The target is a DUF1840 domain-containing protein from Gammaproteobacteria, and the sequence used here may represent a single domain of it.

Target sequence: MLVTFETQAHANITMFGEVAVTLLKLMGLSGTVPGALLAADVPAALERLRQAVAEQSDVPLDPAREPAAKDTGEERHVSLGHRALPLIKLLEDAAAAGQNVMWDNP

The binder is a helical miniprotein of 73 residues, with the starting sequence: SYSEEDQQFKIMVDTLTDREVVRGFDEIYEEVKRSGSEKLRRKLKKLLRILIEELGRRGGDEAPYREMLREVQ

Predicted structure:
């Protein structure tokens, strides 16, 4: 499933639905698609997402457990912060411009 | 330049694991087959090309995926 985030303040962002729903829930939303944030609600949602990212990025994988990495090789590990970054930038632009944010399937 | 929307999709794809890139290709491929809208099909095929290029950048074999893309007219 694909989800596209739209606002007049930023280029559209399309992402896979599992990622999108995860980020929406971190923003304090239900994760339903389609949906919207009114401009007045965008700053609070942005702050919730930023806080969620900050809290999880400081949870270490135990350093003593990291050497137990599998021989599966090049599996790319990506932090929650990296996955959230595109949406954070969209929300920042929407908040600064006082614009609504909407999301739906393409 | 590439559209800004295409650039944002590339940024999102960069955050995916190898398995998620392959799964994402399969999901979009099935959506192309289901779509009756030519405009949506063209958009989805562009996304498939982006995923194939990323698989190649990660060292994957692009040929089977390019064959699949060619089959969805």
């Amino acid at each position: 499933m694909l989800v596209t985030f739209e606002t007049q303040a930023h280029a559209n962002i399309t992402m896979f639905g599992e990622v999108a729903v995860t980020l929406l829930k971190l923003m304090g939303l239900s994760g339903t698609v389609p949906g919207a944030l009114l401009a007045a609600d965008v700053p609070a949602a942005l702050e919730r997402l930023r806080q969620a990212v900050a809290e999880q990025s400081d949870v270490p994988l135990d350093p003593a457990r990291e050497p137990a990495a599998k021989d599966t090789g090049e599996e790319r590990h990506v932090s929650l912060g990296h996955r959230a970054l595109p949406l954070i930038k969209l929300l920042e632009d929407a908040a600064a411009a006082g614009q609504n944010v909407m999301w739906d399937n393409p | 330049s590439y559209s800004e929307e295409d650039q944002q999709f590339k940024i999102m794809v960069d955050t995916l694991t190898d398995r998620e890139v392959v799964r994402g290709f399969d999901e979009i491929y099935e959506e192309v087959k289901r779509s009756g809208s030519e405009k949506l099909r063209r958009k989805l095929k562009k996304l498939l090309r982006i995923l194939i290029e990323e698989l190649g950048r990660r060292g994957g074999d692009e040929a089977p995926y390019r064959e699949m893309l060619r089959e969805v007219q």

The site centres on the target's strand residues L2 and I13 to F16. Around them lie the target's H10 to N12 loop, its terminal P106, and its helical residues E18, H82 and R83. All structures and binding outcomes described here are computed rather than measured. Each candidate is made from the best design so far, called the parent. Target residues are identified as such, and all others belong to the binder.

## Candidate 1

E4->Q/T17->K/D18->K greatly reduces predicted binding. In the parent, E4 rests against target A11, T17 grazes target R76 and R83, and D18 grazes target E74. The candidate cannot be placed reliably. Added positive charge near the target's arginines may be unfavourable, although no substitution is tested alone.

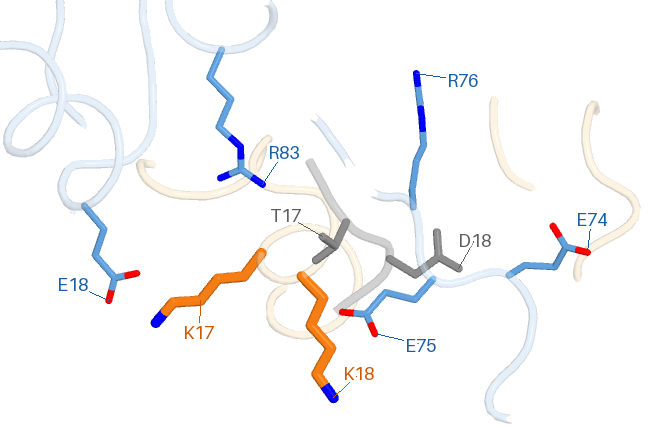
T17->K and D18->K overlaid on the parent's pose near target E74, R76 and R83, with old side chains gray, new ones orange and target residues blue. Dashes in these pictures mark polar contacts in a single prediction; some don't hold up in repeat predictions, and the text doesn't count them.

## Candidate 2

With L47->F, in helix 3, predicted affinity increases, and the substitution is carried forward. The leucine only brushes target L2, whereas phenylalanine lies against target T14. The larger ring probably reaches the strand surface more effectively. The gain comes even though D14 loses its salt bridge and backbone hydrogen bond with target R76.

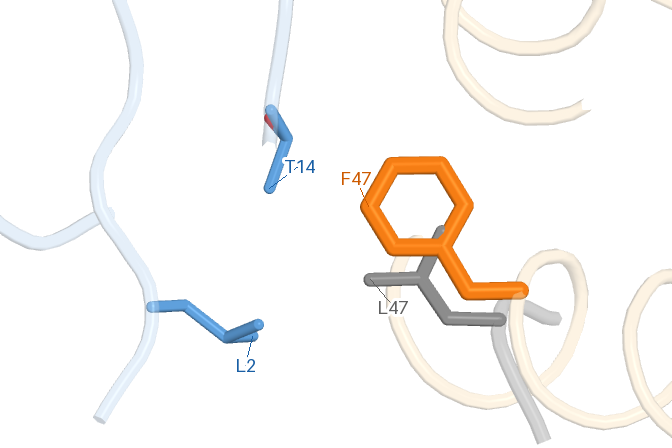
L47->F beside target L2 and T14.

## Candidate 3

I11->M/E27->A is a much poorer predicted binder than the parent. I11 has a marginal contact with target P86, and E27 hydrogen-bonds to the backbone of target M1. Neither replacement holds a stable contact. Removing that hydrogen bond may contribute to the loss, which a restored salt bridge between D14 and target R76 does not offset.

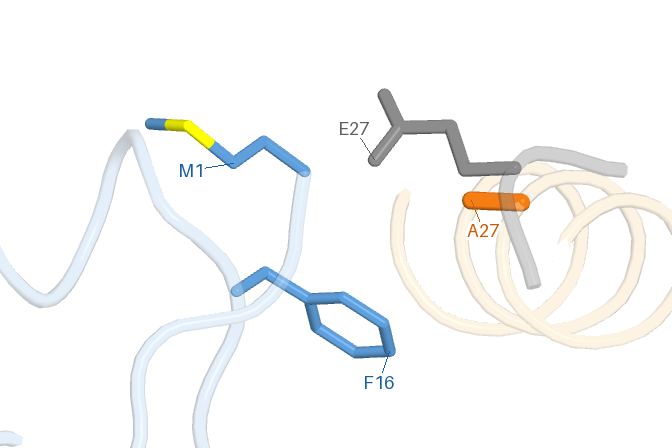
E27->A with target M1 and F16.

## Candidate 4

Q8->L/M12->Y/T15->E/F47->Y underperforms in silico. Position 8 exchanges target H10 and I13 for target A11, while position 15 keeps target H82 but leaves target R83. Both tyrosines retain the earlier contacts and add more: Y12 reaches target V19 and hydrogen-bonds to the backbone of target F16, and Y47 reaches target L2 and hydrogen-bonds to target T14. The losses at positions 8 and 15 may outweigh these additions.

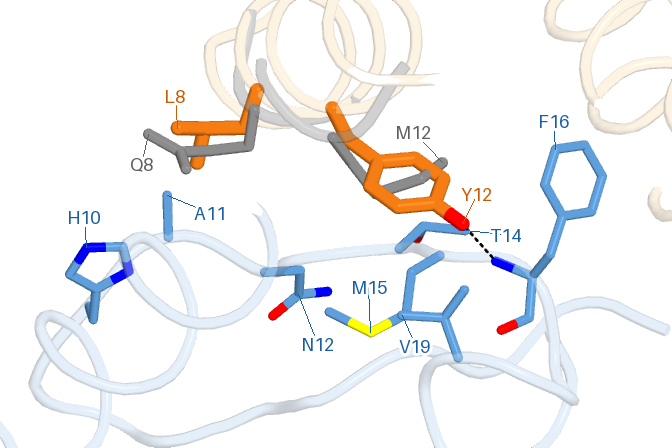
M12->Y and Q8->L among target H10, A11, M15, F16 and V19.

## Candidate 5

E4->A/F47->H brings a large predicted loss. Position 4 still skims target A11 and position 47 still meets target T14, so the contacts do not explain it. One possibility is that histidine, being smaller and more polar, suits this surface less well than phenylalanine.

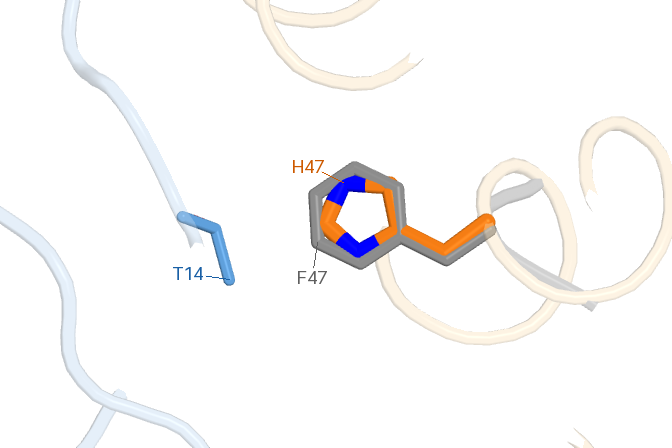
F47->H next to target T14.

## Candidate 6

For I28->V/L55->I, predicted binding is improved, and both substitutions enter the parent. V28, in helix 2, keeps the contacts of isoleucine with target L2 and F16, while position 55 has no lasting contact before or after. E27 now also settles against target F16, and E31 against target L2. The smaller valine may let helix 2 sit closer, though an indirect effect of I55 is also possible.

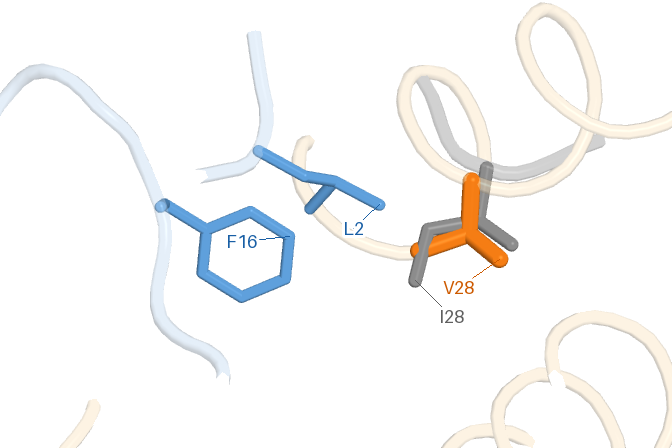
I28->V with target L2 and F16.

## Candidate 7

E5->D/F9->N/F47->P sharply lowers predicted affinity, and no dependable binding arrangement emerges. In the parent, E5 touches target N12, F9 covers target T14 and F16, and F47 also meets target T14. Removing both rings probably strips much of the packing from this strand, and proline may additionally distort helix 3.

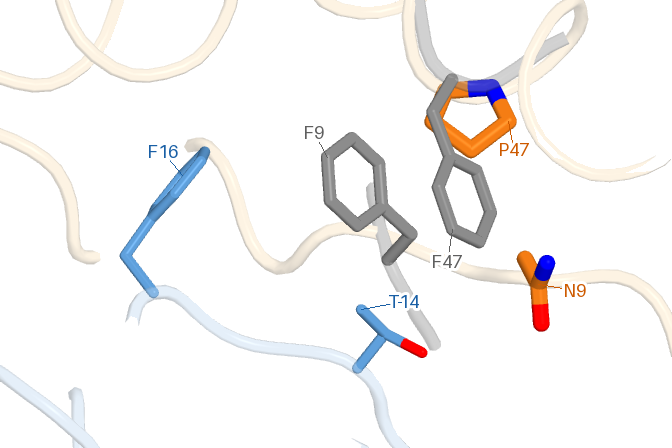
F9->N and F47->P superimposed on the parent's pose, with target T14 and F16.

## Candidate 8

Q8->V alone gives a poorer predicted binder. Glutamine contacts target H10 and I13, whereas valine retains only target I13. A new hydrogen bond from E5 to target T14 does not compensate. This edge of the site, where loop meets strand, may prefer a polar side chain, which would also fit the result with leucine in candidate 4.

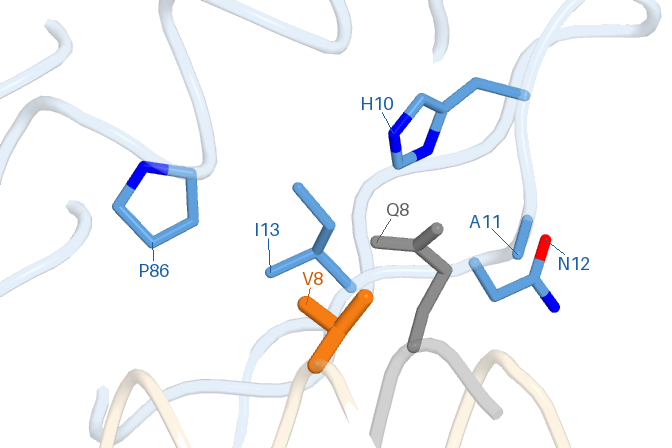
Q8->V beside target H10, A11, N12 and I13.

## Candidate 9

With F9->E/T15->S/E20->D/L40->G, predicted binding is greatly reduced, and the binder's placement becomes uncertain. Several parts of the parent's interface are altered together: F9 on target T14 and F16, T15 on target H82 and R83, the salt bridge from E20 to target R83, and L40 on target P106. A carboxylate is a plausible mismatch for the surface beneath F9, but its share of the loss cannot be separated.

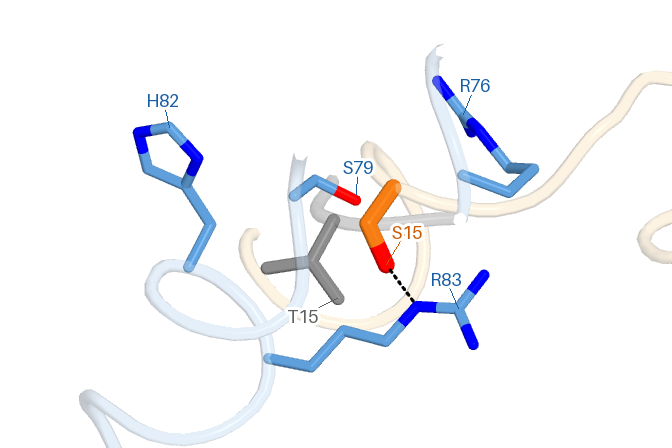
T15->S near target R76, S79, H82 and R83.

## Candidate 10

E4->R/E5->I/T15->S underperforms by a wide margin in silico. The substituted positions keep their partners, namely target A11, target N12, and target H82 and R83, respectively. Further away, E27 separates from target F16 and E31 from target L2. This suggests a shift in how helix 2 is seated, but the local contacts offer no clear cause.

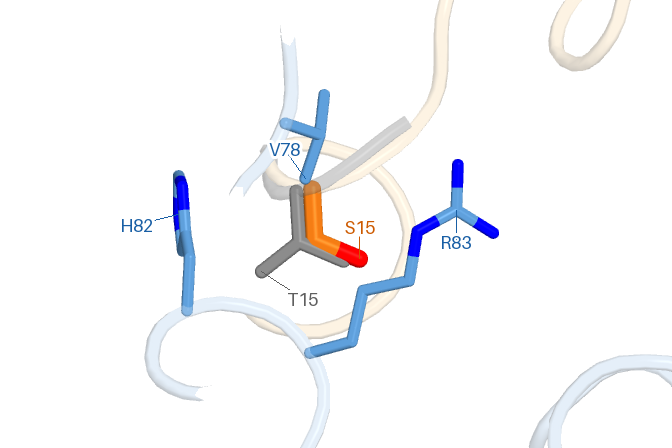
T15->S with target V78, H82 and R83.

## Candidate 11

Q8->N/D14->A/D26->K/E31->M yields a predicted gain and becomes the parent. N8 gives up target H10, keeps target I13 and forms a hydrogen bond to the backbone of target N12. M31 contacts target L2 as glutamate did, but offers this leucine a nonpolar partner. Position 14 acquires a faint contact with target V78, and position 26 stays off the interface.

Elsewhere, F47 reaches target L2 and L51 reaches target F16, which E27 leaves. Both the hydrogen bond and the more hydrophobic packing are reasonable explanations, and neither is isolated.

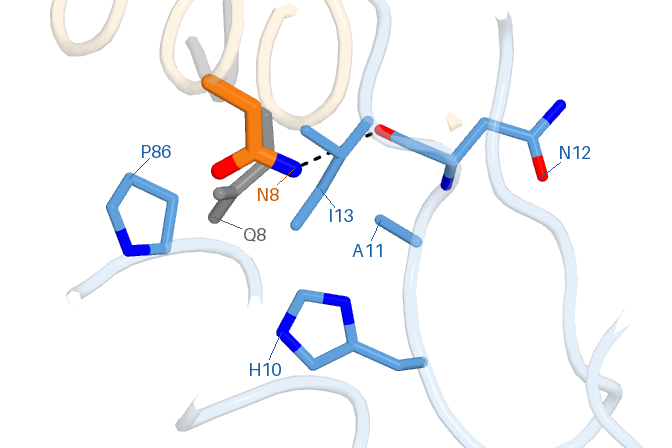
Q8->N alongside target H10, N12 and I13.

## Candidate 12

After E5->K/T17->V/R23->E, predicted affinity decreases steeply, with no reliable model of the complex. The parent's E5 lies against target N12, T17 lightly touches target R76 and R83, and R23 forms a salt bridge with target E18. Reversing the charge at position 23 would turn that attraction into repulsion, a likely contributor to the loss.

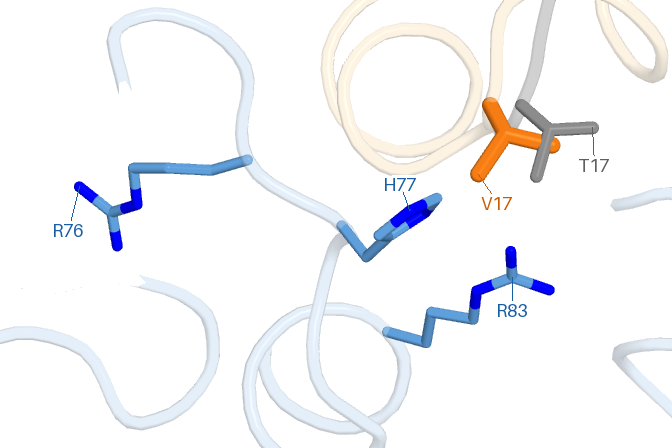
T17->V near target R76, H77 and R83.

## Candidate 13

E4->P/K10->I/E62->T outperforms the parent in silico, and all three substitutions are retained. P4 touches target A11 more lightly than glutamate did, and positions 10 and 62 have no persistent contact in either design. The interface therefore does not account for the gain. Proline is often tolerated at the start of a helix, and an effect on the binder's own fold is conceivable.

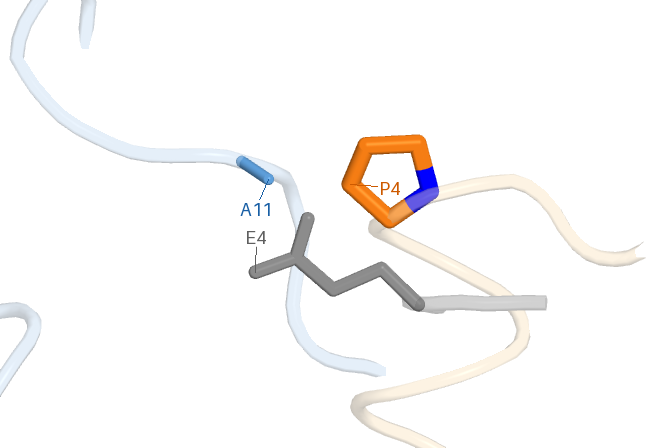
E4->P beside target A11.

## Candidate 14

T15->Y/E20->D results in a predicted loss. Tyrosine stays against target H82 and R83 and adds target V78, but the backbone hydrogen bond between position 15 and target R83 disappears. The shorter D20 escapes the nearby like charge of target E18, yet loses the salt bridge to target R83. M12 also gains target I13 and P86, while both M12 and L51 leave target F16. Poorer engagement of target R83 and F16 may explain the result.

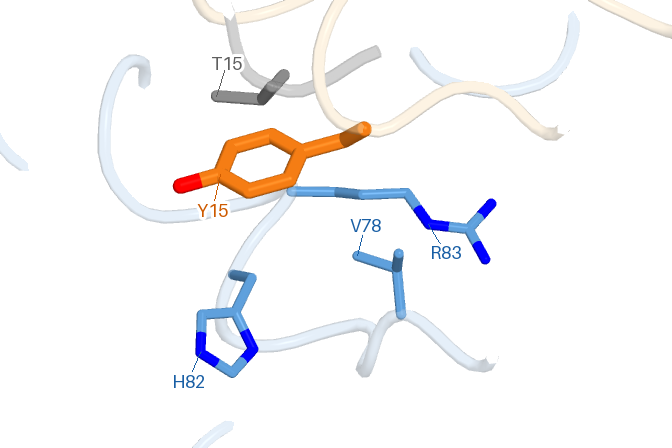
T15->Y among target V78, H82 and R83.

## Candidate 15

E5->Q/E20->D makes a far poorer predicted binder, whose position on the target is unresolved. In the parent, E5 contacts target N12 and hydrogen-bonds to target T14, while E20 pairs with target R83. Both substitutions are conservative, which suggests that the charge at position 5, the reach at position 20, or both are important.

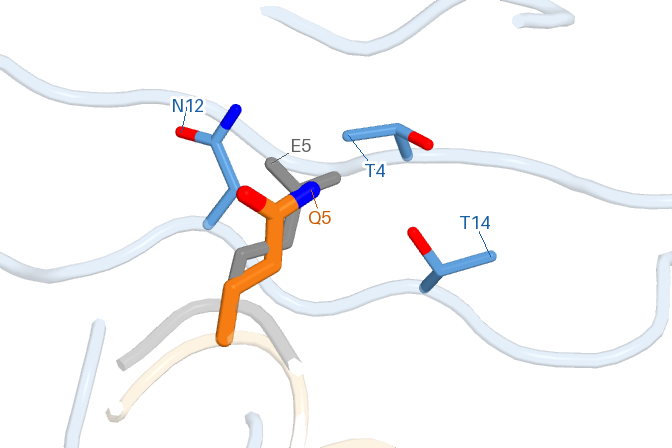
E5->Q with target T4, N12 and T14.

## Candidate 16

T15->E/F47->E strongly reduces predicted binding and leaves no trustworthy pose. It replaces the threonine lying against target H82 and R83 and the ring covering target L2 and T14. Burying a charge at position 47 is probably costly. E15 also appears in candidate 4, so neither combination supports an acid there, despite the target's nearby arginine.

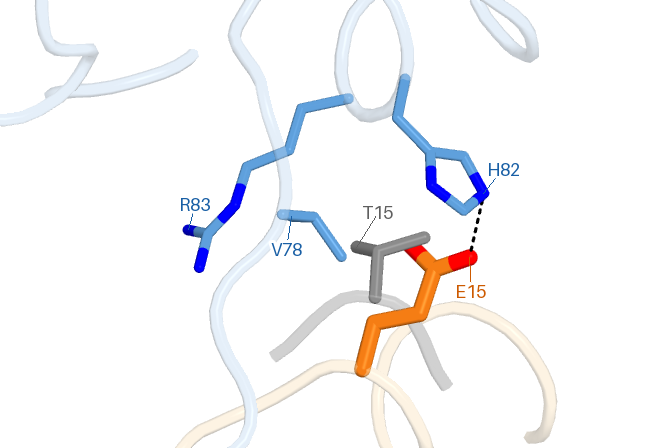
T15->E near target V78, H82 and R83.

## Candidate 17

With V13->I/D18->N/R23->K/E67->R, predicted binding is essentially unchanged, and the parent is kept. K23 preserves the salt bridge to target E18, suggesting that either positive side chain can serve. I13 and N18 gain only glancing contacts with target F16 and target R76, respectively, and position 67 remains uninvolved. M12 trades target F16 for target I13 and P86, and T15 leaves target H82.

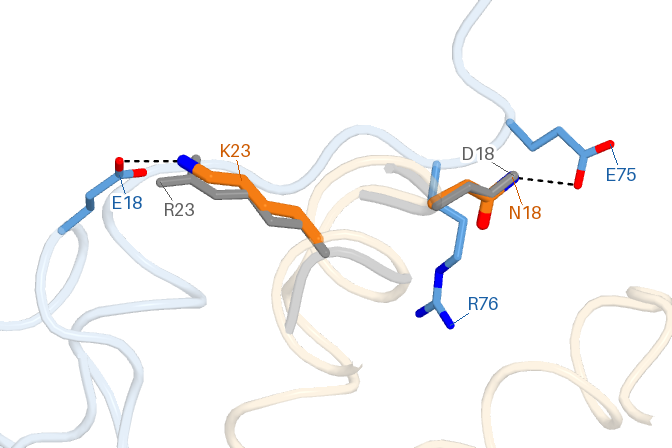
D18->N and R23->K with target E18, E75 and R76.

## The resulting design

Candidate 13 is the best design overall and a far better predicted binder than the start. It carries E4->P/Q8->N/K10->I/D14->A/D26->K/I28->V/E31->M/L47->F/L55->I/E62->T.

Final sequence: SYSPEDQNFIIMVATLTDREVVRGFKEVYEMVKRSGSEKLRRKLKKFLRILIEEIGRRGGDTAPYREMLREVQ

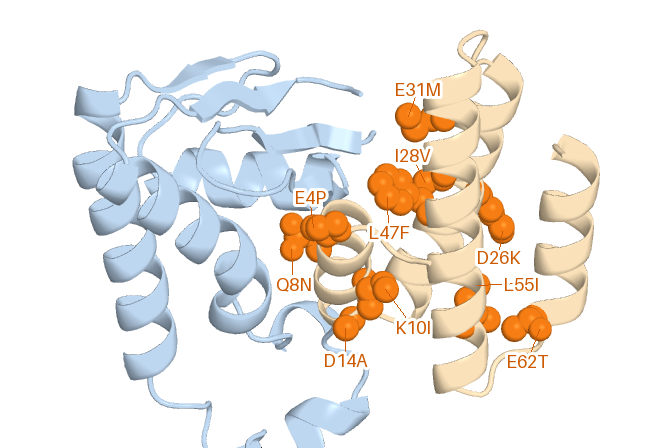
The whole final complex, with the target pale blue, the binder pale orange and side chains that differ from the start as orange spheres.

## What the target favours

The predictions favour a hydrophobic face over target L2, T14, M15 and F16, supplied by F9, M12, L16, V28, M31, F47 and L51, with L40 on target P106. Phenylalanine at position 47 is the only gain traced to a single substitution, and most other preferences are inferred from combinations.

Around this face, the models favour well-matched polar groups: glutamate at position 5 for target T14, a small amide at position 8 for the backbone of target N12, threonine at 15 and glutamate at 20 for target R83, and a positive residue at 23 for target E18. They argue against polar or charged replacements for F9 and F47, proline within helix 3, aliphatic residues at position 8, a shorter acid at position 20, and charge reversal at positions 5 and 23.